Editing a nanobody against a Planctomycetia globin

The target, a globin domain-containing protein from Planctomycetia (possibly one domain of it), has this sequence: MDISESVKTILRRDKVVTDLFYTIFLDRYPDVRTYFEGVDLQQQAVMLGMALLMVEQHYQHRYPATERYLKVLGQRHSRREIPAELYSQWRDCLLETLSRFHGDGWSDELQQQWKEAVDLASDVMLSGYDAPQGG

The starting nanobody has this sequence: QVQLVESGGGSVQAGGSLRLSCAASGYSISDLAMAWFRQAPGKGDERVAVIFDSFGYINYADSVKGRFTISQDNAKNTVYLQMNSLKPEDTALYYCASWGRDSNDKLKFNWGQGTQVTVSS

Predicted complex (target, then binder):
């Protein structure tokens, strides 16, 4: 299984991936639990699936459209004062989520692909934190 | 009415054991994160153990690893905390919690009232 096949599998079962991710994330960072009470998990599953698709597509192709998507997402996080250190914490929770989700389909090669893809995407998102407001 | 009810707390000498139970009603725990937390006097809440049984996810605080065991019985809709080799530092109000997807696809947290554990020297 490579990263492209991984994304296709994730998108077919995005509710399962989302439930597992929030289990792990809220276990490790319980101080944020109150901010997530009542969050629409169906909407979050759609948003997570779209974000992971854009992370994978940017990793594979570096399209201008995927770069713009990631920059806009980073700008939204900056306006919400999301700390930069949370990006690596989020990545680590995501990698464990995908490892458990794929089970026997998970390999060291797939983990490295996802780590590189998420780190690349995080760099693009964080590049917008100090950017001039220009749209 | 959804509820979590803890039992099994009490007083015990250092080195002793207790088994806490958390019975859930009004919803099924089989696809939720289930957890034990504790609050000691003058300290914030500490996550003691978490289980997400359907994915085999289990995680412990470093301070209890090797001494405490979380487990779940889906037929009884109950989660347990087996606490061995208890120390005075384990004295706290222990409460269970759950989080996950409700029937409306919203993230919901539920909390028990807690059961007191006191460990004497």
């Amino acid at each position: 299984m490579d990263i492209s096949e991984s994304v296709k599998t994730i998108l077919r079962r995005d509710k399962v991936v989302t439930d597992l991710f929030y289990t792990i994330f809220l276990d490790r960072y319980p101080d944020v639990r109150t901010y997530f009470e009542g969050v629409d998990l169906q909407q979050q599953a759609v948003m997570l699936g779209m974000a992971l698709l854009m992370v994978e597509q940017h990793y594979q192709h570096r399209y201008p459209a995927t770069e713009r998507y990631l920059k806009v997402l980073g700008q939204r996080h900056s306006r919400r004062e999301i700390p930069a250190e949370l990006y690596s914490q989020w990545r680590d929770c995501l990698l464990e989520t995908l490892s458990r989700f794929h089970g026997d389909g998970w390999s060291d090669e797939l983990q490295q692909q996802w780590k590189e893809a998420v780190d690349l995407a995080s760099d693009v998102m964080l590049s917008g934190y100090d950017a001039p407001q220009g749209g | 009415q959804v509820q979590l009810v803890e039992s099994g707390g009490g007083s015990v000498q250092a080195g002793g054991s207790l088994r806490l139970s958390c019975a859930a009603s009004g919803y099924s725990i089989s696809d939720l994160a289930m957890a034990w937390f504790r609050q000691a006097p003058g300290k914030g809440d500490e996550r003691v153990a978490v289980i997400f049984d359907s994915f085999g996810y289990i995680n412990y605080a470093d301070s209890v690893k090797g001494r405490f065991t979380i487990s779940q019985d889906n037929a009884k809709n109950t989660v347990y905390l087996q606490m061995n080799s208890l120390k005075p530092e384990d004295t706290a109000l222990y409460y269970c919690a759950s989080w996950g997807r409700d029937s409306n696809d919203k993230l919901k947290f539920n909390w028990g009232q807690g059961t007191q554990v006191t460990v004497s020297s």

The site is largely helical. It covers the target's Lys15 to Arg33, the stretch around Leu41, and Arg100, offering exposed charges beside hydrophobic side chains. Residues are numbered sequentially along each chain, without an antibody scheme. All structures and binding effects here come from computation, and none is measured. Each mutant is built on and compared with the template, the best design so far.

What happens when the binder's Phe52 changes to Pro? This CDR2 ring rests on the target's Leu20 and Thr23. The mutant underperforms in silico and cannot be placed reliably on the target. Proline probably covers less of that surface, and it also constrains the backbone.

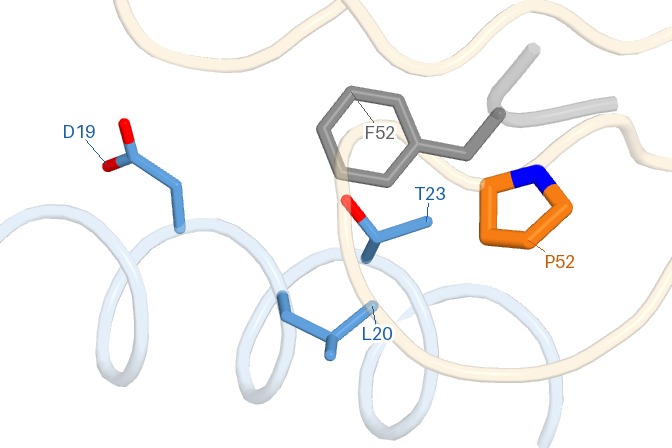
Phe52 to Pro, overlaid on the template's pose near target Asp19, Leu20 and Thr23, with the old side chain gray, the new one orange and target residues blue. Throughout, dashed lines are the polar contacts of just the one model drawn; the text goes by what most predictions agree on, which may be fewer bonds.

How does Arg101 to Ser fare? This CDR3 arginine forms a salt bridge with the target's Asp19 and lies against its Leu41 and like-charged Lys15. The edit is predicted to be strongly deleterious, and no dependable binding mode emerges. Serine likely lacks both the reach and the charge to pair with the aspartate.

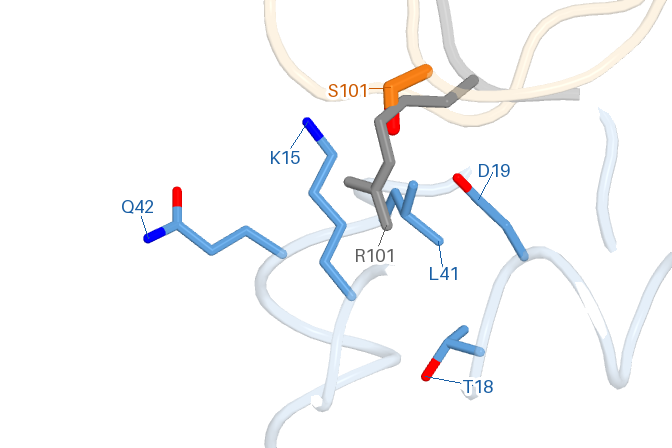
Arg101 to Ser, with target Lys15, Asp19 and Leu41.

What about Leu32 to Lys, in CDR1, where the leucine has no stable contact with the target? This mutant outperforms in silico and becomes the template. The lysine makes no stable contact either, so the contacts leave the gain unexplained.

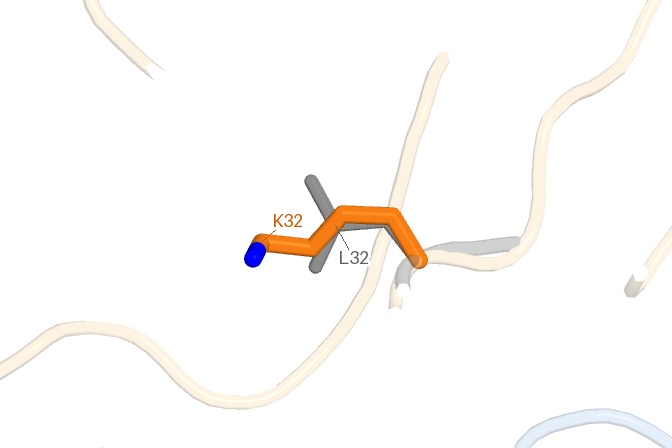
Leu32 to Lys, with no target residue near enough to draw.

What does Ser28 to Thr do? This CDR1 serine also has no lasting partner on the target. The edit is predicted to be neutral and is not kept. Threonine likewise stays clear of the target, so its extra methyl group probably has little to act on.

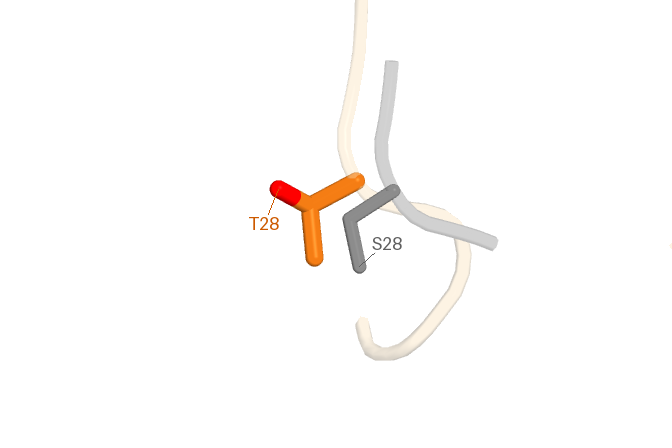
Ser28 to Thr, with no target residue in drawing range.

What comes of combining Arg101 to Phe, Leu107 to Met and Phe109 to Tyr in CDR3? The arginine pairs with target Asp19 and now hydrogen-bonds to the target's Lys15 backbone. Leu107 touches target Leu26, Phe36 and Leu41, while Phe109 touches target Leu26, Arg33 and Glu37. The mutant is predicted to bind much more weakly.

The new phenylalanine lies against target Asp19, Tyr22 and Leu41 but cannot form a salt bridge. The methionine preserves backbone hydrogen bonds to target Gly38 and Val39, and the tyrosine adds one to the target's Arg33 backbone. The lost charge pair is a plausible cause, though the edits cannot be separated.

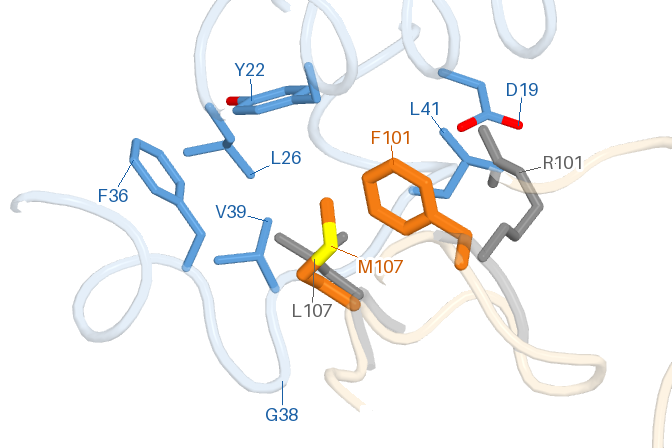
Leu107 to Met and Arg101 to Phe, with target Asp19, Tyr22, Leu26, Phe36 and Leu41.

How do Phe55 to Leu, Tyr57 to Pro and Arg101 to Glu act together? In CDR2, Phe55 covers target Val16, Leu20 and Arg100. Tyr57 lies across target Thr23, Ile24, Asp27 and Arg100 and hydrogen-bonds to that aspartate, while Arg101 bridges to target Asp19. The set is predicted to diminish binding sharply, leaving the pose uncertain. Glutamate may repel Asp19, and losing two aromatic rings could add to the cost.

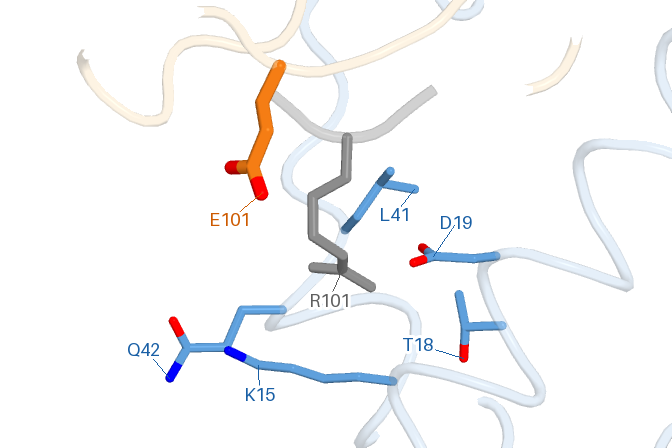
Arg101 to Glu, overlaid on the template's pose beside target Lys15, Asp19 and Leu41.

What is the effect of Tyr57 to Asp alone? The tyrosine supplies broad packing and the hydrogen bond to target Asp27. The mutant underperforms badly in silico, with no trustworthy placement. Aspartate probably fails to replace the ring's coverage, and it would bring a negative charge close to another.

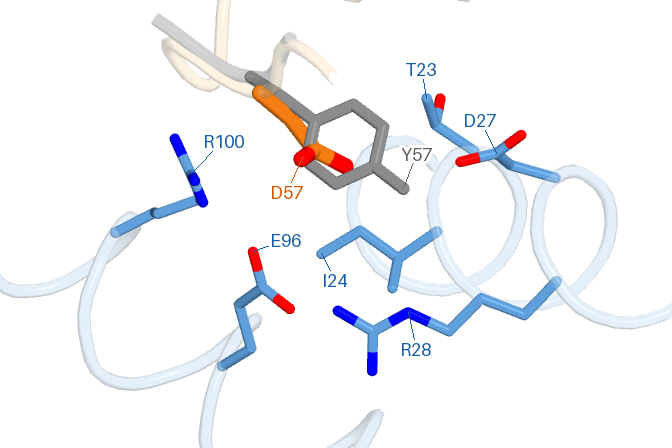
Tyr57 to Asp, overlaid on the template's pose near target Thr23, Ile24, Asp27 and Arg100.

What if Tyr57 to Lys comes with Ala33 to Asn and Trp99 to Tyr? All three old residues touch target Thr23, the tyrosine and tryptophan also meet target Asp27, and the tryptophan reaches target Leu26. Binding is predicted to be far weaker, and the complex has no well-defined arrangement. Lysine could in principle pair with Asp27, but it lacks a flat ring, and either companion edit may also disturb the fit.

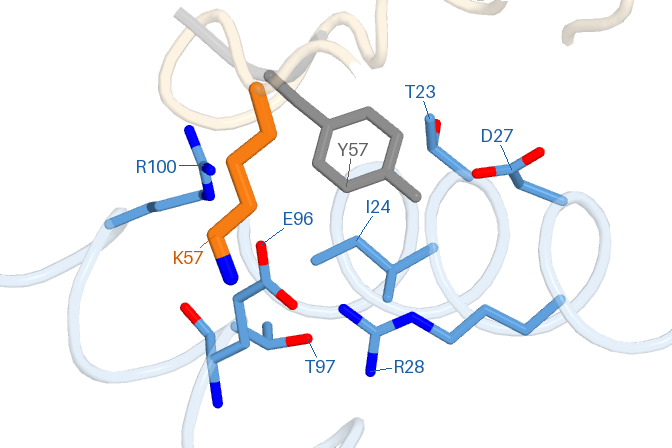
Tyr57 to Lys, overlaid on the template's pose near target Ile24, Asp27, Glu96 and Arg100.

How does CDR3 respond to Gly100 to Val? The glycine only grazes the target's Leu41. The edit is predicted to be deleterious. Valine finds no consistent partner, and although the binder's Phe55 gains target Phe101, its Trp99 leaves target Asp27 and its Phe109 leaves target Glu37. A branched residue may restrict a loop shape that glycine permits.

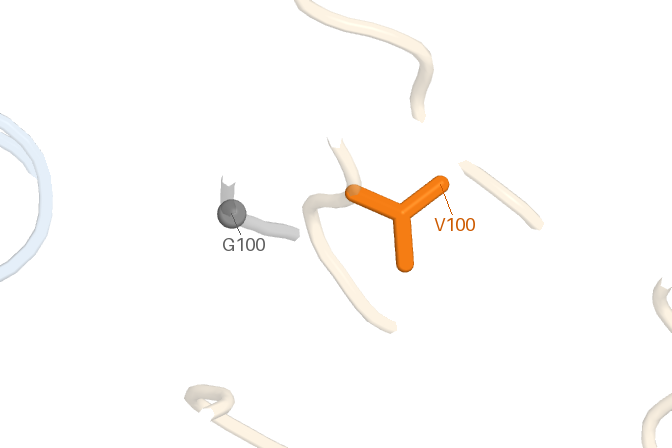
Gly100 to Val, with the template overlaid on the mutant's pose and no target residue close enough to draw.

What follows from Gly56 to Tyr, Tyr57 to Leu and Leu107 to Val? The glycine's backbone hydrogen-bonds to target Arg100, Tyr57 spans the patch around target Asp27, and Leu107 sits among target Leu26, Phe36 and Leu41. In silico the mutant underperforms by a wide margin and yields no credible pose. Leucine cannot supply the tyrosine's hydroxyl, bulk at 56 may distort the loop, and valine has less reach, so any of them could contribute.

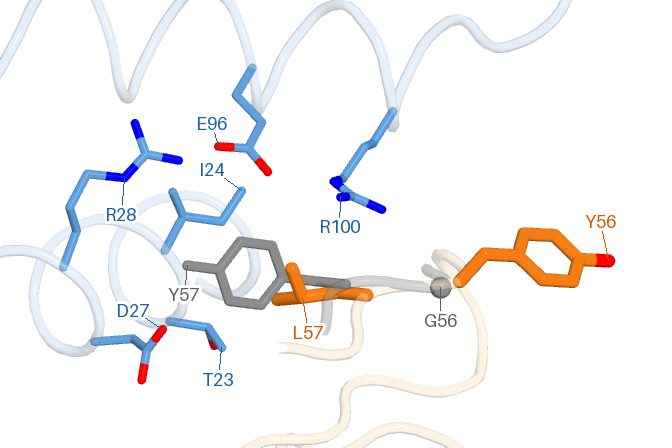
Tyr57 to Leu and Gly56 to Tyr, with target Ile24, Asp27 and Arg100.

What does Phe52 to Ile do at the contact with target Leu20 and Thr23? It is predicted to diminish binding. Isoleucine touches the same residues, but the nanobody shifts. Its Trp99 gains a hydrogen bond to target Thr23, while its Ala33 and Tyr57 lose their packing there and its Phe37 leaves target Arg33. Taken with the proline result, this suggests that the ring's size and shape help seat the binder.

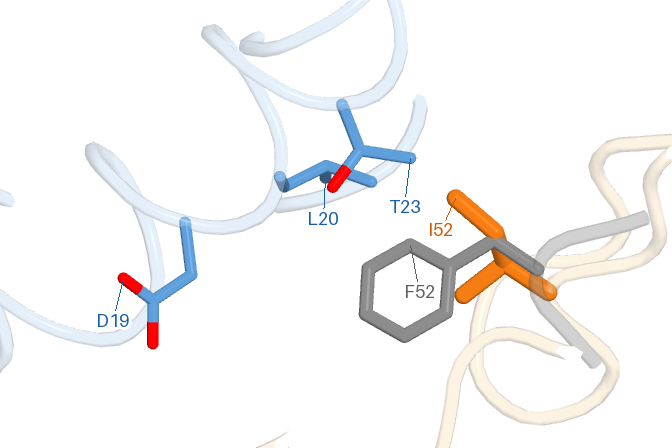
Phe52 to Ile, with target Asp19, Leu20 and Thr23.

How do Val50 to Ile, Trp99 to Phe and Asn104 to Asp perform? The valine touches target Asp27, the tryptophan covers target Thr23, Leu26 and Asp27, and the asparagine has no regular contact. The combination is predicted to boost binding, and all three edits enter the template.

Ile50 still meets target Asp27, and Asp104 stays free of the target. Phe99 keeps target Thr23 but trades its other partners for Tyr22 and Leu41. Nearby, the binder's Asp105 now pairs with target Lys15, and its Arg101 loses the close like-charge encounter with that lysine. The smaller ring may let CDR3 settle with better-matched charges, but no edit can be credited individually.

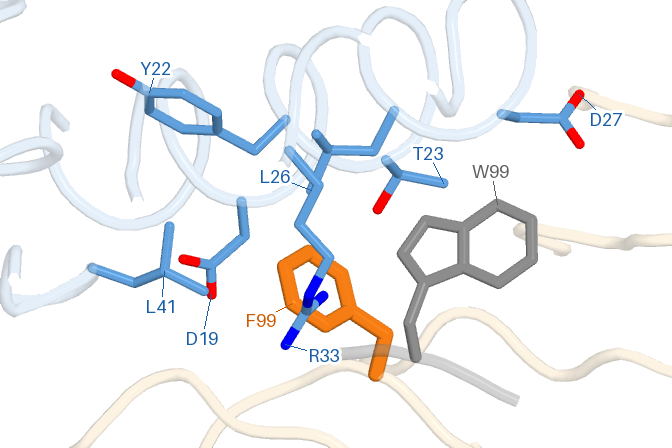
Trp99 to Phe, with target Tyr22, Thr23, Leu26, Asp27 and Leu41.

What about Phe52 to Ile, Tyr57 to Asn and Phe109 to Leu? These rings meet the target around Leu20, Asp27 and Arg33, respectively. The edits are predicted to be highly deleterious, and the binder's position is unresolved. Isoleucine at 52 already carries a predicted cost alone, and asparagine, though able to hydrogen-bond, is probably too short to stand in for tyrosine.

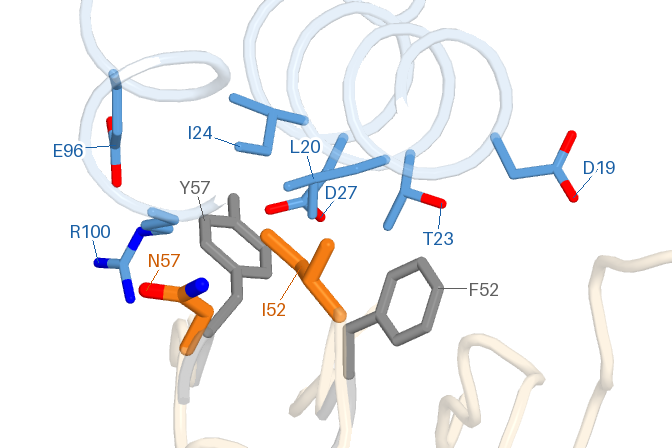
Tyr57 to Asn and Phe52 to Ile, overlaid on the template's pose near target Leu20, Thr23 and Asp27.

What results from Ala33 to His, Phe55 to Asp and Tyr57 to Arg? The alanine touches target Thr23, the phenylalanine covers target Val16, Leu20, Arg100 and Phe101, and the tyrosine bonds to target Asp27. The mutant is predicted to bind far more weakly, without a convincing docking geometry. Aspartate seems ill suited to that mostly hydrophobic patch, histidine may crowd the threonine, and arginine may be repelled by target Arg100.

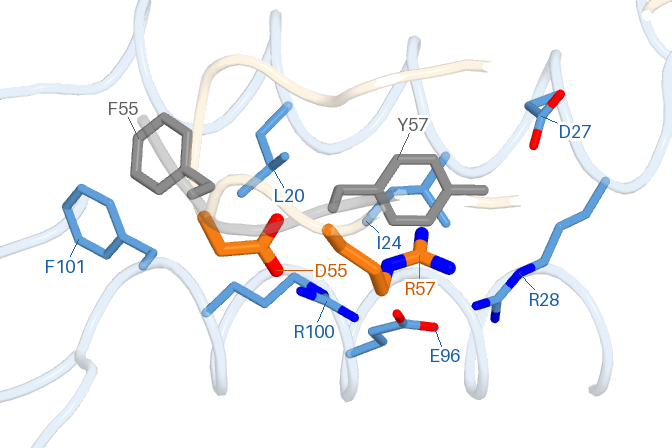
Tyr57 to Arg and Phe55 to Asp, overlaid on the template's pose near target Leu20, Asp27, Arg100 and Phe101.

How does Arg101 to Tyr fare by itself? In this template the arginine bridges to target Asp19, leans on target Lys15 and hydrogen-bonds to target Gln42. The edit is predicted to diminish binding greatly, and no reliable pose is found. Tyrosine offers bulk and a hydroxyl, but like the serine, phenylalanine and glutamate tried here it lacks a positive charge, which is probably what this position needs.

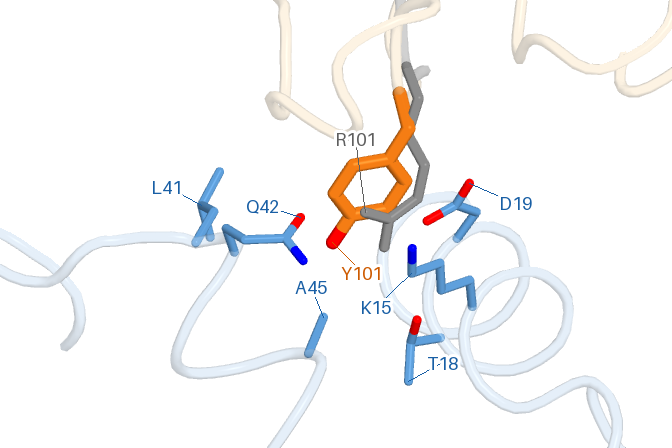
Arg101 to Tyr, overlaid on the template's pose beside target Lys15, Asp19 and Gln42.

What happens with Phe52 to Ile, Phe55 to Tyr and Phe99 to Leu? The first two rings share the target's Leu20, and the third touches its Tyr22, Thr23 and Leu41. The mutant heavily underperforms in silico, and its orientation remains in doubt. Losing two rings around Thr23 may loosen the fit, while the added hydroxyl's effect cannot be singled out.

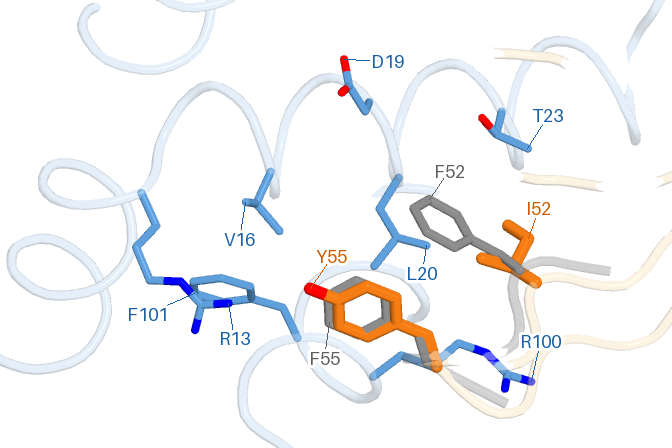
Phe55 to Tyr and Phe52 to Ile, with target Val16, Leu20, Thr23 and Phe101.

What do Ile50 to Val, Phe99 to Trp and Asp105 to Gly do together? The isoleucine touches target Asp27, the phenylalanine sits by target Tyr22, Thr23 and Leu41, and the aspartate forms a salt bridge with target Lys15. Much weaker binding is predicted.

The pose moves, with valine still on target Asp27 and tryptophan back on target Leu26 and Asp27. Glycine makes a backbone hydrogen bond to target Leu41, but the Lys15 bridge is gone. Undoing two retained edits and removing that charge could both matter.

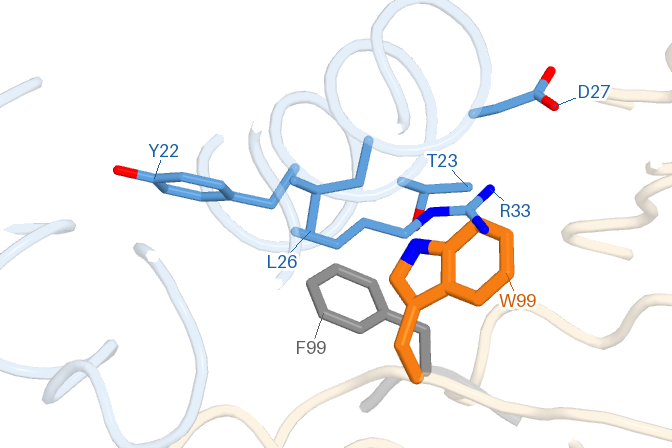
Phe99 to Trp, with the template overlaid on the mutant's pose near target Tyr22, Thr23, Leu26 and Asp27.

How do Tyr57 to Ala, Phe99 to Asn and Leu107 to Tyr fare? The two rings flank target Thr23, and the leucine now rests against target Asp19. The combination is predicted to be severely deleterious, with no clear placement on the target. Alanine and asparagine probably give up too much packing surface, and the larger residue at 107 may crowd its surroundings.

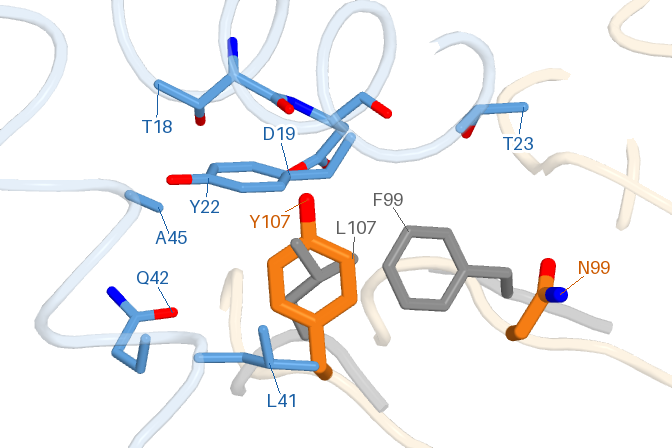
Leu107 to Tyr and Phe99 to Asn, overlaid on the template's pose near target Asp19, Tyr22, Thr23 and Leu41.

The best design overall carries Leu32 to Lys, Val50 to Ile, Trp99 to Phe and Asn104 to Asp. It is predicted to bind much more tightly than the starting nanobody, although confidence in its modelled interface is only moderate.

Its sequence is: QVQLVESGGGSVQAGGSLRLSCAASGYSISDKAMAWFRQAPGKGDERVAIIFDSFGYINYADSVKGRFTISQDNAKNTVYLQMNSLKPEDTALYYCASFGRDSDDKLKFNWGQGTQVTVSS

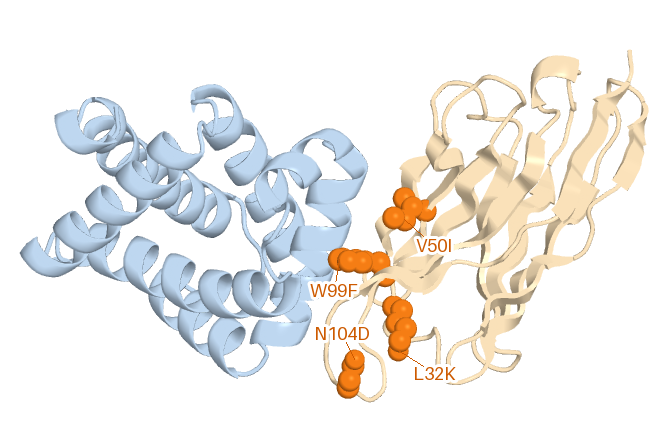
The final complex, with the target pale blue, the binder pale orange and side chains that differ from the start shown as orange spheres.

Against this target, the predictions favor aromatic packing flanked by paired charges. Single edits give the clearest support to three binder positions: Phe52 on target Leu20 and Thr23, Tyr57 lying across target Ile24 and bonding to Asp27, and Arg101 pairing with target Asp19. Combined edits give weaker support to Phe55 on the patch around target Val16, Ile50 beside target Asp27, Phe99 by target Tyr22 and Leu41, and Asp105 opposite target Lys15. Lys32 is favored for reasons the contacts do not reveal.

The predictions argue against giving up the rings at binder positions 52 and 57, removing the positive charge at 101, or putting a branched valine in place of the flexible glycine at 100.